# Designing a minibinder against NrdR

A protein surface that mixes oily and charged side chains poses a double problem: a binder must shield the hydrocarbon from water without stranding a charge or forcing atoms together. The site considered here, on the transcriptional repressor NrdR from Heyndrickxia coagulans, was such a surface, largely helical and bordered by loops.

Target sequence: MEETPLIVVKKDGNREEFNREKILRGLIKACEKRPVSLDQLEKISMEIEKEIRRQGYTEVSSTLIGEMVMDRLSKVDEVAYVRFASVYRQFKDLNVFLDELKELLNKNA

Starting 69-residue minibinder: ELSEEEIEAMKEKFKKEIEKAKSGGSTRKALKVLVKYLEYLKKNVGSDPDTLEIVMEFLNIFFEVLTEQ

Predicted starting complex, target first:
């Protein structure tokens, strides 16, 4: 099995090595007590890593990873989506958060 | 503008509406209720940091109700 180093660039410019386990832990937290299996969350985390590596990135922004997580959560559990957005995406503006929620309602109508 | 007493009354009503949506099996109704209350808070309390604290209080109620079996 080949695993090449992948760097995550945070909004502040700090760099850390990509860690699929960190994504999985965030998914587990967002889905706490929701009807979403650990197997399903494991699959999501692996799919995100696979997609990033398939694109050929050696560096990826933490913002892009967050968007990939939220896209998948919106299709799996809408309550978990809201929790992830409120805790992990940190928003500065109620308008932005409301727009995200309204978009979620329109997507899955 | 909303008083502290009015906000507390809103939180009680919000909790009951979310509980009703949960018992009806409708996560989508619960989301619509959340958006309704957050829109009202935006219009009547504003968008400053104090408003975000109040929003977090409503979100905590939302999660508490919907994550308890």
């Amino acid at each position: 099995m080949e695993e090449t180093p992948l760097i995550v660039v945070k909004k502040d410019g700090n760099r850390e090595e990509f860690n699929r386990e960190k994504i999985l832990r965030g998914l587990i937290k967002a889905c706490e007590k929701r009807p979403v299996s650990l197997d399903q969350l494991e699959k999501i985390s692996m799919e995100i890593e696979k997609e990033i590596r398939r694109q050929g990135y050696t560096e990826v922004s933490s913002t892009l990873i967050g968007e990939m997580v939220m896209d998948r959560l919106s299709k799996v559990d809408e309550v978990a989506y809201v929790r992830f957005a409120s805790v992990y995406r940190q928003f500065k503006d109620l308008n932005v958060f409301l727009d995200e929620l309204k978009e979620l309602l329109n997507k899955n109508a | 503008e909303l008083s502290e007493e009015e906000i507390e009354a809103m939180k009680e009503k919000f909790k009951k509406e979310i509980e009703k949506a949960k018992s009806g099996g409708s996560t989508r109704k619960a989301l619509k209720v959340l958006v309704k209350y957050l829109e009202y808070l935006k219009k009547n309390v504003g968008s400053d940091p104090d408003t975000l604290e109040i929003v977090m209080e409503f979100l905590n109620i939302f999660f508490e109700v919907l994550t308890e079996q």

All structures and outcomes described here came from computational prediction, and none from experiment. The binder faced the site with its second helix, including positions 28 to 42, and its third, including positions 51 to 67. Substitutions always refer to the binder, and residues numbered above 69 always belong to the target. Each mutant was built on, and compared with, the current lead, initially the starting design.

## L31I

L31I gave a predicted gain and became the current lead. Leu31 had rested against target Glu78 and Leu105; isoleucine kept both and also reached Val82. The two side chains are isomers, so the benefit probably came from shape, with branching nearer the backbone suiting this patch.

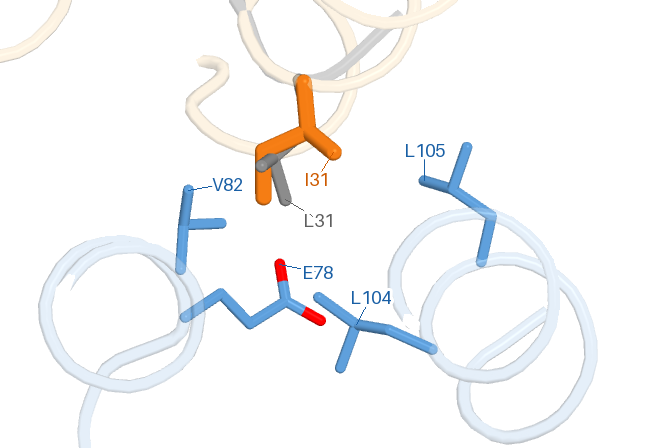
L31I beside target Glu78, Val82, Leu104 and Leu105, with the old side chain gray, the new one orange and target residues blue. Each close-up shows one of several predicted models, with close polar atoms joined by dashes; the text counts only contacts that most of the models share.

## K36R

K36R left the prediction essentially unchanged and was not kept. Neither lysine nor arginine made a lasting contact with the target from this second-helix position, and the charge stayed the same.

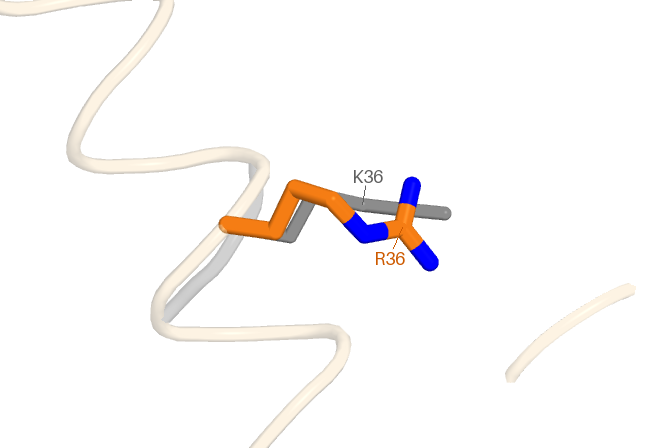
K36R, with no target residue near enough to draw.

## R28Q, V33I and V55A

Together, R28Q, V33I and V55A were predicted to be neutral, so the lead stood. Glutamine replaced the salt bridge between binder Arg28 and target Glu78 with a hydrogen bond, and still bonded to the Asn108 backbone. Binder position 33 stayed out of contact, while Ala55 only grazed Leu94 where valine had met both it and Phe91. Neither the charge at 28 nor the bulk at 55 appeared essential.

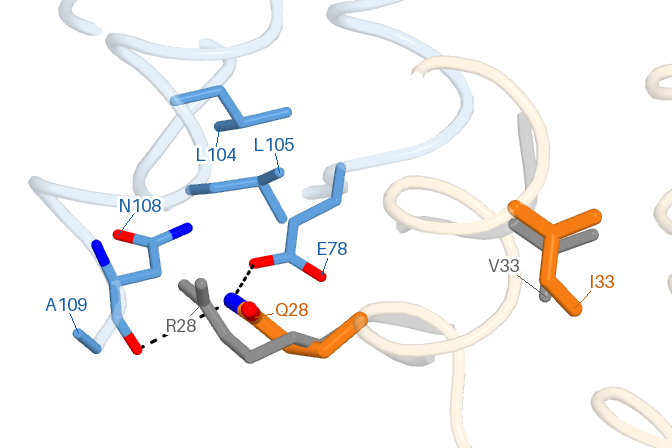
R28Q and V33I, with target Glu78, Leu104, Leu105, Asn108 and Ala109.

## M56H

M56H made no clear predicted difference and was set aside. Methionine on the third helix had lain against target Phe91, whereas histidine merely brushed Ser86, suggesting that the original contact contributed little.

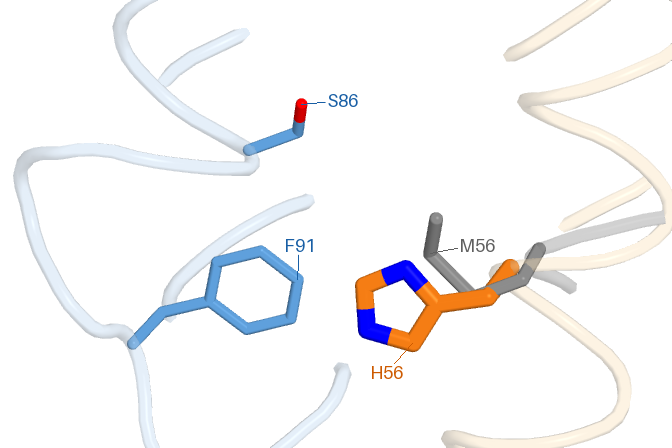
M56H near target Ser86 and Phe91.

## L34W, F62I and L66Q

A large predicted loss followed L34W, F62I and L66Q, and no reliable binding arrangement emerged. In the lead, binder Leu34, Phe62 and Leu66 had covered target Leu101, Val82 and Val79, respectively. Added bulk, a lost ring or new polarity could each have disturbed that cover.

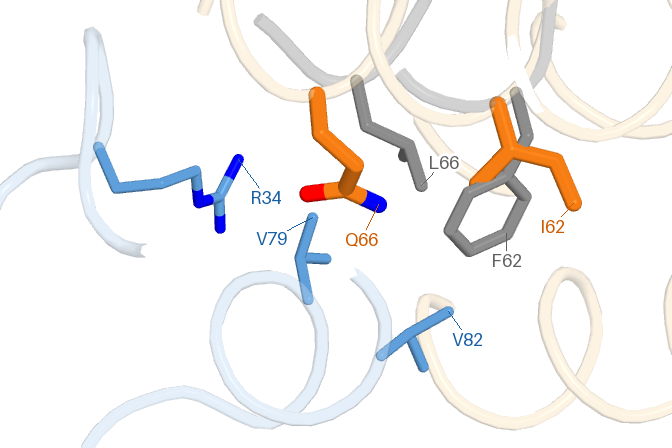
L66Q and F62I laid onto the earlier design's pose, with target Arg34, Val79 and Val82.

## I31Q, L38Q and L52M

The mutant carrying I31Q, L38Q and L52M suffered a large predicted loss and could not be placed with confidence. Binder Ile31 had met target Val82 and Leu105, Leu38 had met Leu94, Phe97 and Leu98, and Leu52 had sat by the Phe91 loop. Burying polar amides against hydrocarbon is costly, which made the glutamines plausible causes.

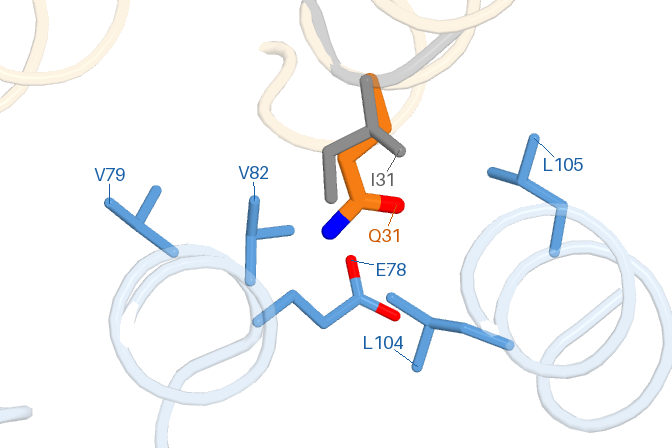
I31Q laid onto the earlier design's pose, with target Glu78, Val79, Val82, Leu104 and Leu105.

## R28E, K42T and L52F

R28E, K42T and L52F produced a predicted loss. Binder Glu28 lost arginine's salt bridge and backbone hydrogen bonds, perhaps because target Glu78 repelled it. The short Thr42 kept Leu94 but gave up Leu98 and the hydrogen bond to Asn95. Phe52 exchanged Lys92 for Gln90, and the individual effects could not be separated.

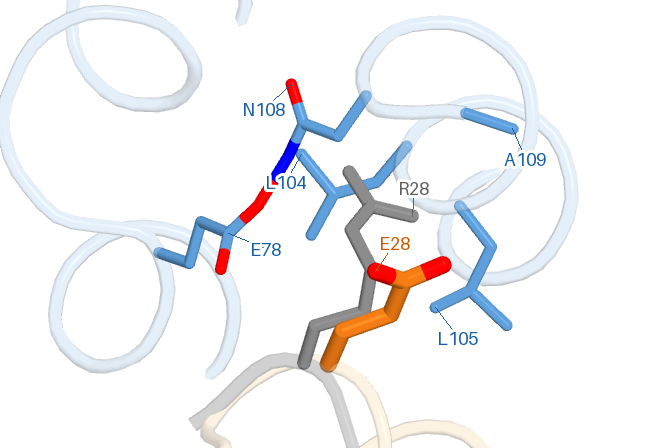
R28E with target Glu78, Leu104, Leu105, Asn108 and Ala109.

## V35I

With V35I the prediction held level, and the lead was retained. Isoleucine touched target Leu101 and Lys102 just as valine had, so the extra carbon found no new partner.

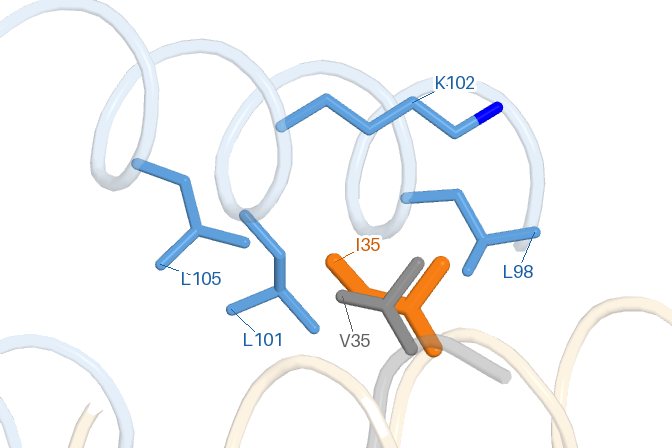
V35I among target Leu98, Leu101, Lys102 and Leu105.

## E39W, L59V and L66Q

Combining E39W, L59V and L66Q brought a predicted loss. Tryptophan removed binder Glu39's salt bridge with target Lys102 and scarcely reached Leu98. The smaller Val59 kept Phe97 but lost Phe91. Gln66 preserved leucine's contacts, although an amide is generally a poorer neighbour for a nonpolar residue such as Val79.

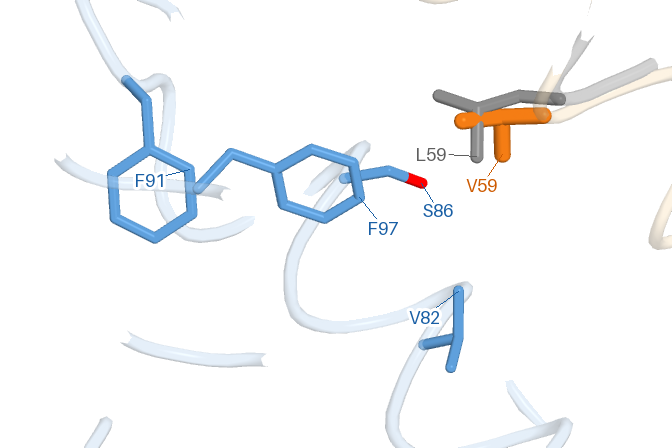
L59V with target Val82, Ser86, Phe91 and Phe97.

## I31R, L38K and L59N

For I31R, L38K and L59N the predicted loss was large, leaving no dependable model of the complex. Charged or polar groups replaced the binder side chains that had covered target Val82, Phe91, Phe97 and their neighbours. Stripping water from such groups probably cost more than this oily surface could repay.

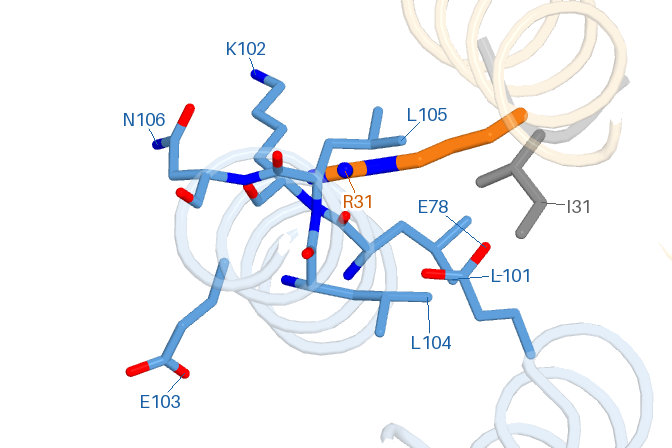
I31R laid onto the earlier design's pose, with target Glu78 and Leu101 through Asn106.

## I31F, E39V and F63N

I31F, E39V and F63N led to a large predicted loss. Binder Phe31 added target Leu104 to isoleucine's partners, but Val39 could form no salt bridge with Lys102. Asn63 retained only Arg83, leaving the Val79 and Val82 contacts of phenylalanine behind. Those losses may have dominated, or the ring at 31 may itself have fitted poorly.

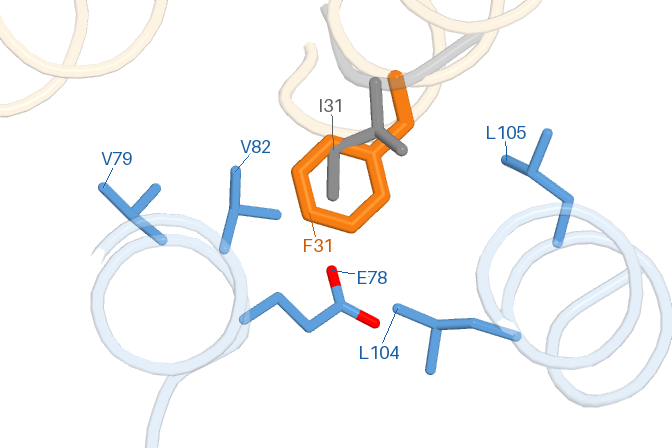
I31F with target Glu78, Val79, Val82, Leu104 and Leu105.

## R28Q, V55A and L66M

R28Q, V55A and L66M yielded a predicted gain, and all were carried into the new lead. Binder Gln28 again hydrogen-bonded to target Glu78 and the Asn108 backbone, and Ala55 again grazed Leu94. Met66, like leucine, leaned on Val79 and bonded through its backbone to target Arg34. Because the first two substitutions had been neutral alongside V33I, flexible methionine may have helped, but it was never tested alone and the contacts did not explain the gain.

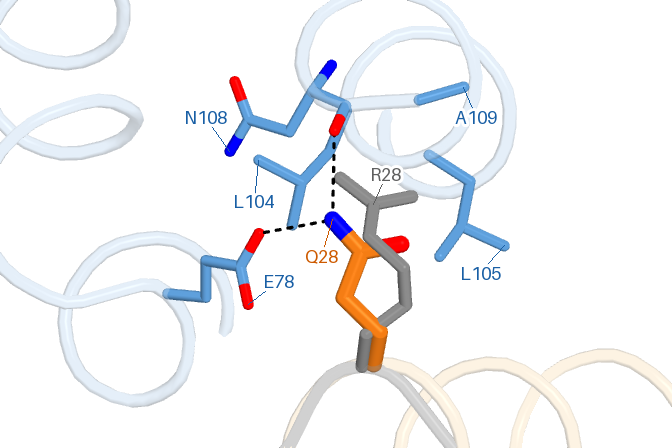
R28Q with target Glu78, Leu104, Leu105, Asn108 and Ala109.

## M56H

On this lead, M56H again registered neither a predicted gain nor a loss, and was not adopted. As before, the binder traded contact with target Phe91 for a glancing approach to Ser86.

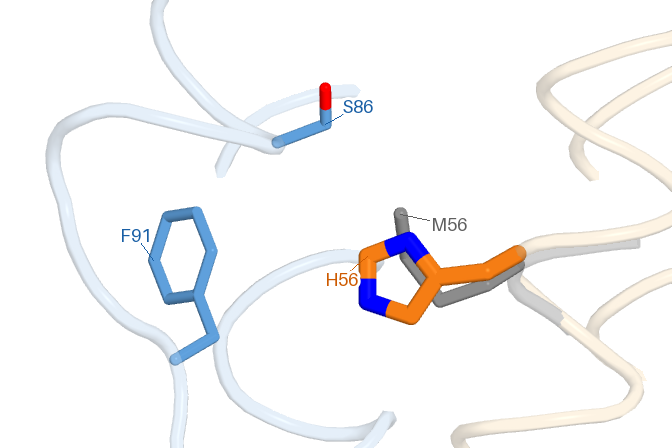
M56H alongside target Ser86 and Phe91.

## L38R, S47P and L52M

L38R, S47P and L52M caused a large predicted loss, with no trustworthy placement on the target. Arginine put a charge where binder Leu38 had met target Leu94, Phe97 and Leu98, echoing the earlier polar replacements. However, proline may have distorted the binder loop near Asn95, and Met52 replaced a leucine lying against Phe91, Lys92 and Asp93.

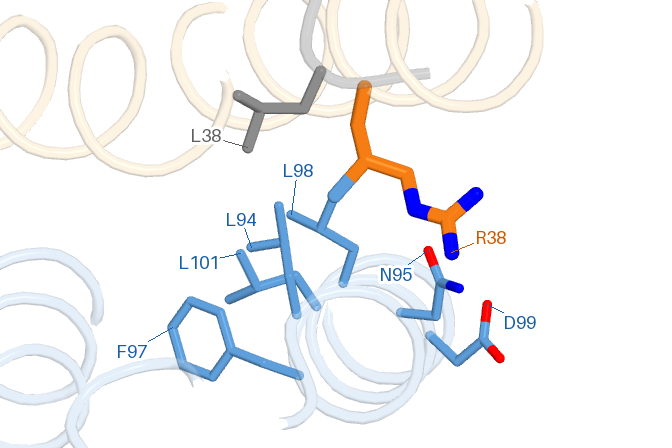
L38R laid onto the earlier design's pose, with target Leu94, Asn95, Phe97, Leu98, Asp99 and Leu101.

## L59F

L59F alone incurred a large predicted loss. Leucine had touched target Phe97, and the ring additionally reached Val82, Arg83 and Ser86. Meanwhile binder Ile31 and Phe63 both lost Val82, and Gln28 lost its bond to Asn108. The ring probably crowded the interface and displaced its neighbours: touching more of the target did not mean fitting it better.

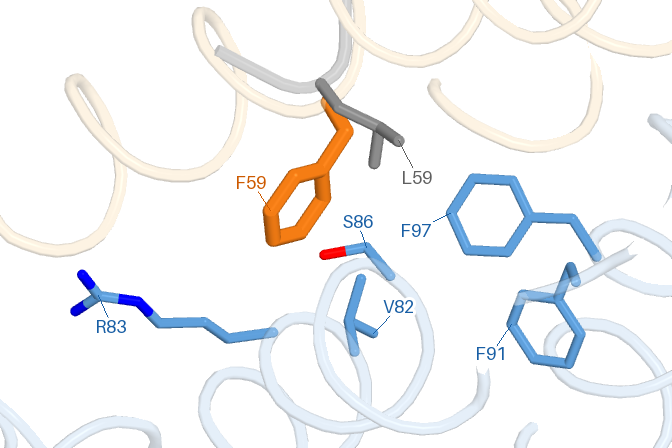
L59F among target Val82, Arg83, Ser86, Phe91 and Phe97.

## V35I, T51L and M56H

V35I, T51L and M56H delivered a predicted gain and together formed the new lead. Binder Ile35 now reached target Leu98 as well as Leu101 and Lys102, and His56 kept methionine's contact with Phe91. Leu51 settled against Leu94, which threonine had only skimmed. Since V35I and M56H had each been neutral on earlier leads, this nonpolar contact was a plausible contributor, though a joint effect remained possible.

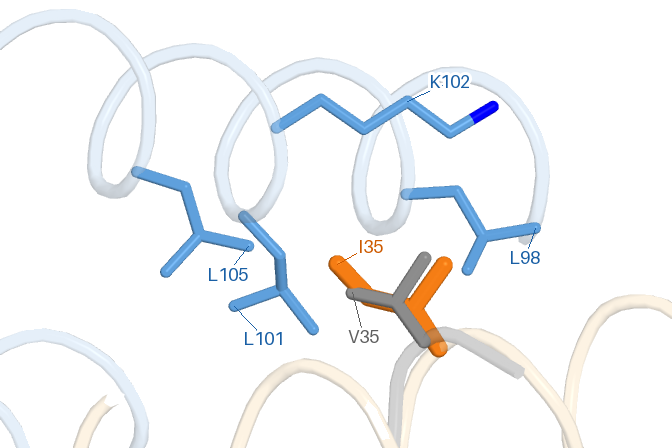
V35I with target Leu98, Leu101, Lys102 and Leu105.

## L38W, H56S and L59I

The outcome of L38W, H56S and L59I was a predicted loss. Binder Trp38 spread beyond leucine's partners to target Phe91 and Leu101, Ser56 still met Phe91, and Ile59 kept Phe97 but lost Phe91. Excess bulk at 38 or altered branching at 59 could have been responsible.

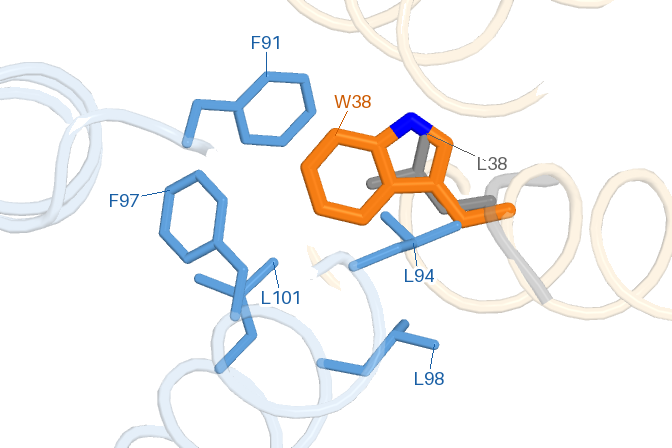
L38W with target Phe91, Leu94, Phe97, Leu98 and Leu101.

## Q28M, L34P and L59I

Q28M, L34P and L59I resulted in a large predicted loss. Binder Met28 lay against target Glu78 and Asn108 without glutamine's hydrogen bonds, and Ile59 again lost Phe91. Pro34 gave up leucine's contact with Leu101 and, lacking a backbone amide hydrogen, may also have disrupted the second helix.

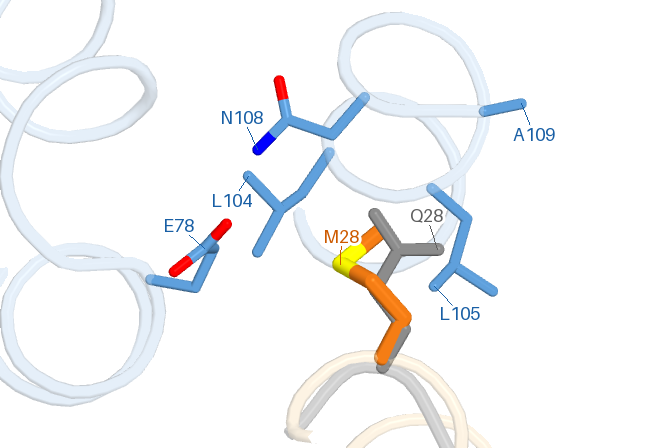
Q28M with target Glu78, Leu104, Leu105, Asn108 and Ala109.

## The resulting design and what the predictions favored

The best design carried R28Q, L31I, V35I, T51L, V55A, M56H and L66M. It showed a large predicted gain over the start, with a confidently modelled interface.

Final sequence: ELSEEEIEAMKEKFKKEIEKAKSGGSTQKAIKVLIKYLEYLKKNVGSDPDLLEIAHEFLNIFFEVMTEQ

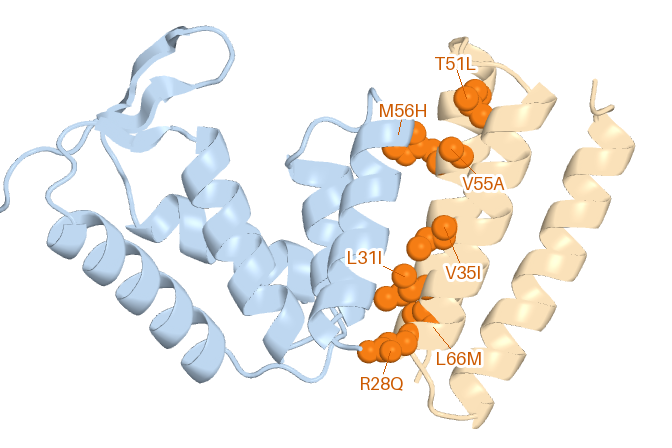
The final complex, with the target pale blue, the binder pale orange and side chains that differ from the start as orange spheres.

The predictions favored a closely fitted nonpolar core. On the binder's second helix, Ile31, Leu34, Ile35 and Leu38 covered target Val82 and the stretch from Leu94 to Leu105. On the third, Leu51 met Leu94, Leu59 met Phe91 and Phe97, and Phe62, Phe63 and Met66 covered Val79 and Val82 between them. Single substitutions gave the firmest support to isoleucine over leucine at 31 and leucine over phenylalanine at 59.

At the rim, the favored designs used polar partners: glutamine or arginine at 28 for target Glu78 and the Asn108 backbone, Glu39 for Lys102, and Lys42 for Asn95. Binder positions 36 and 56 tolerated the changes tested singly.

Most warnings came from combined substitutions and were therefore less certain. The predictions disfavored polar or charged groups at 31, 38, 59 and 63, an acid facing Glu78, proline within the second helix, and large rings in place of the core's aliphatic side chains.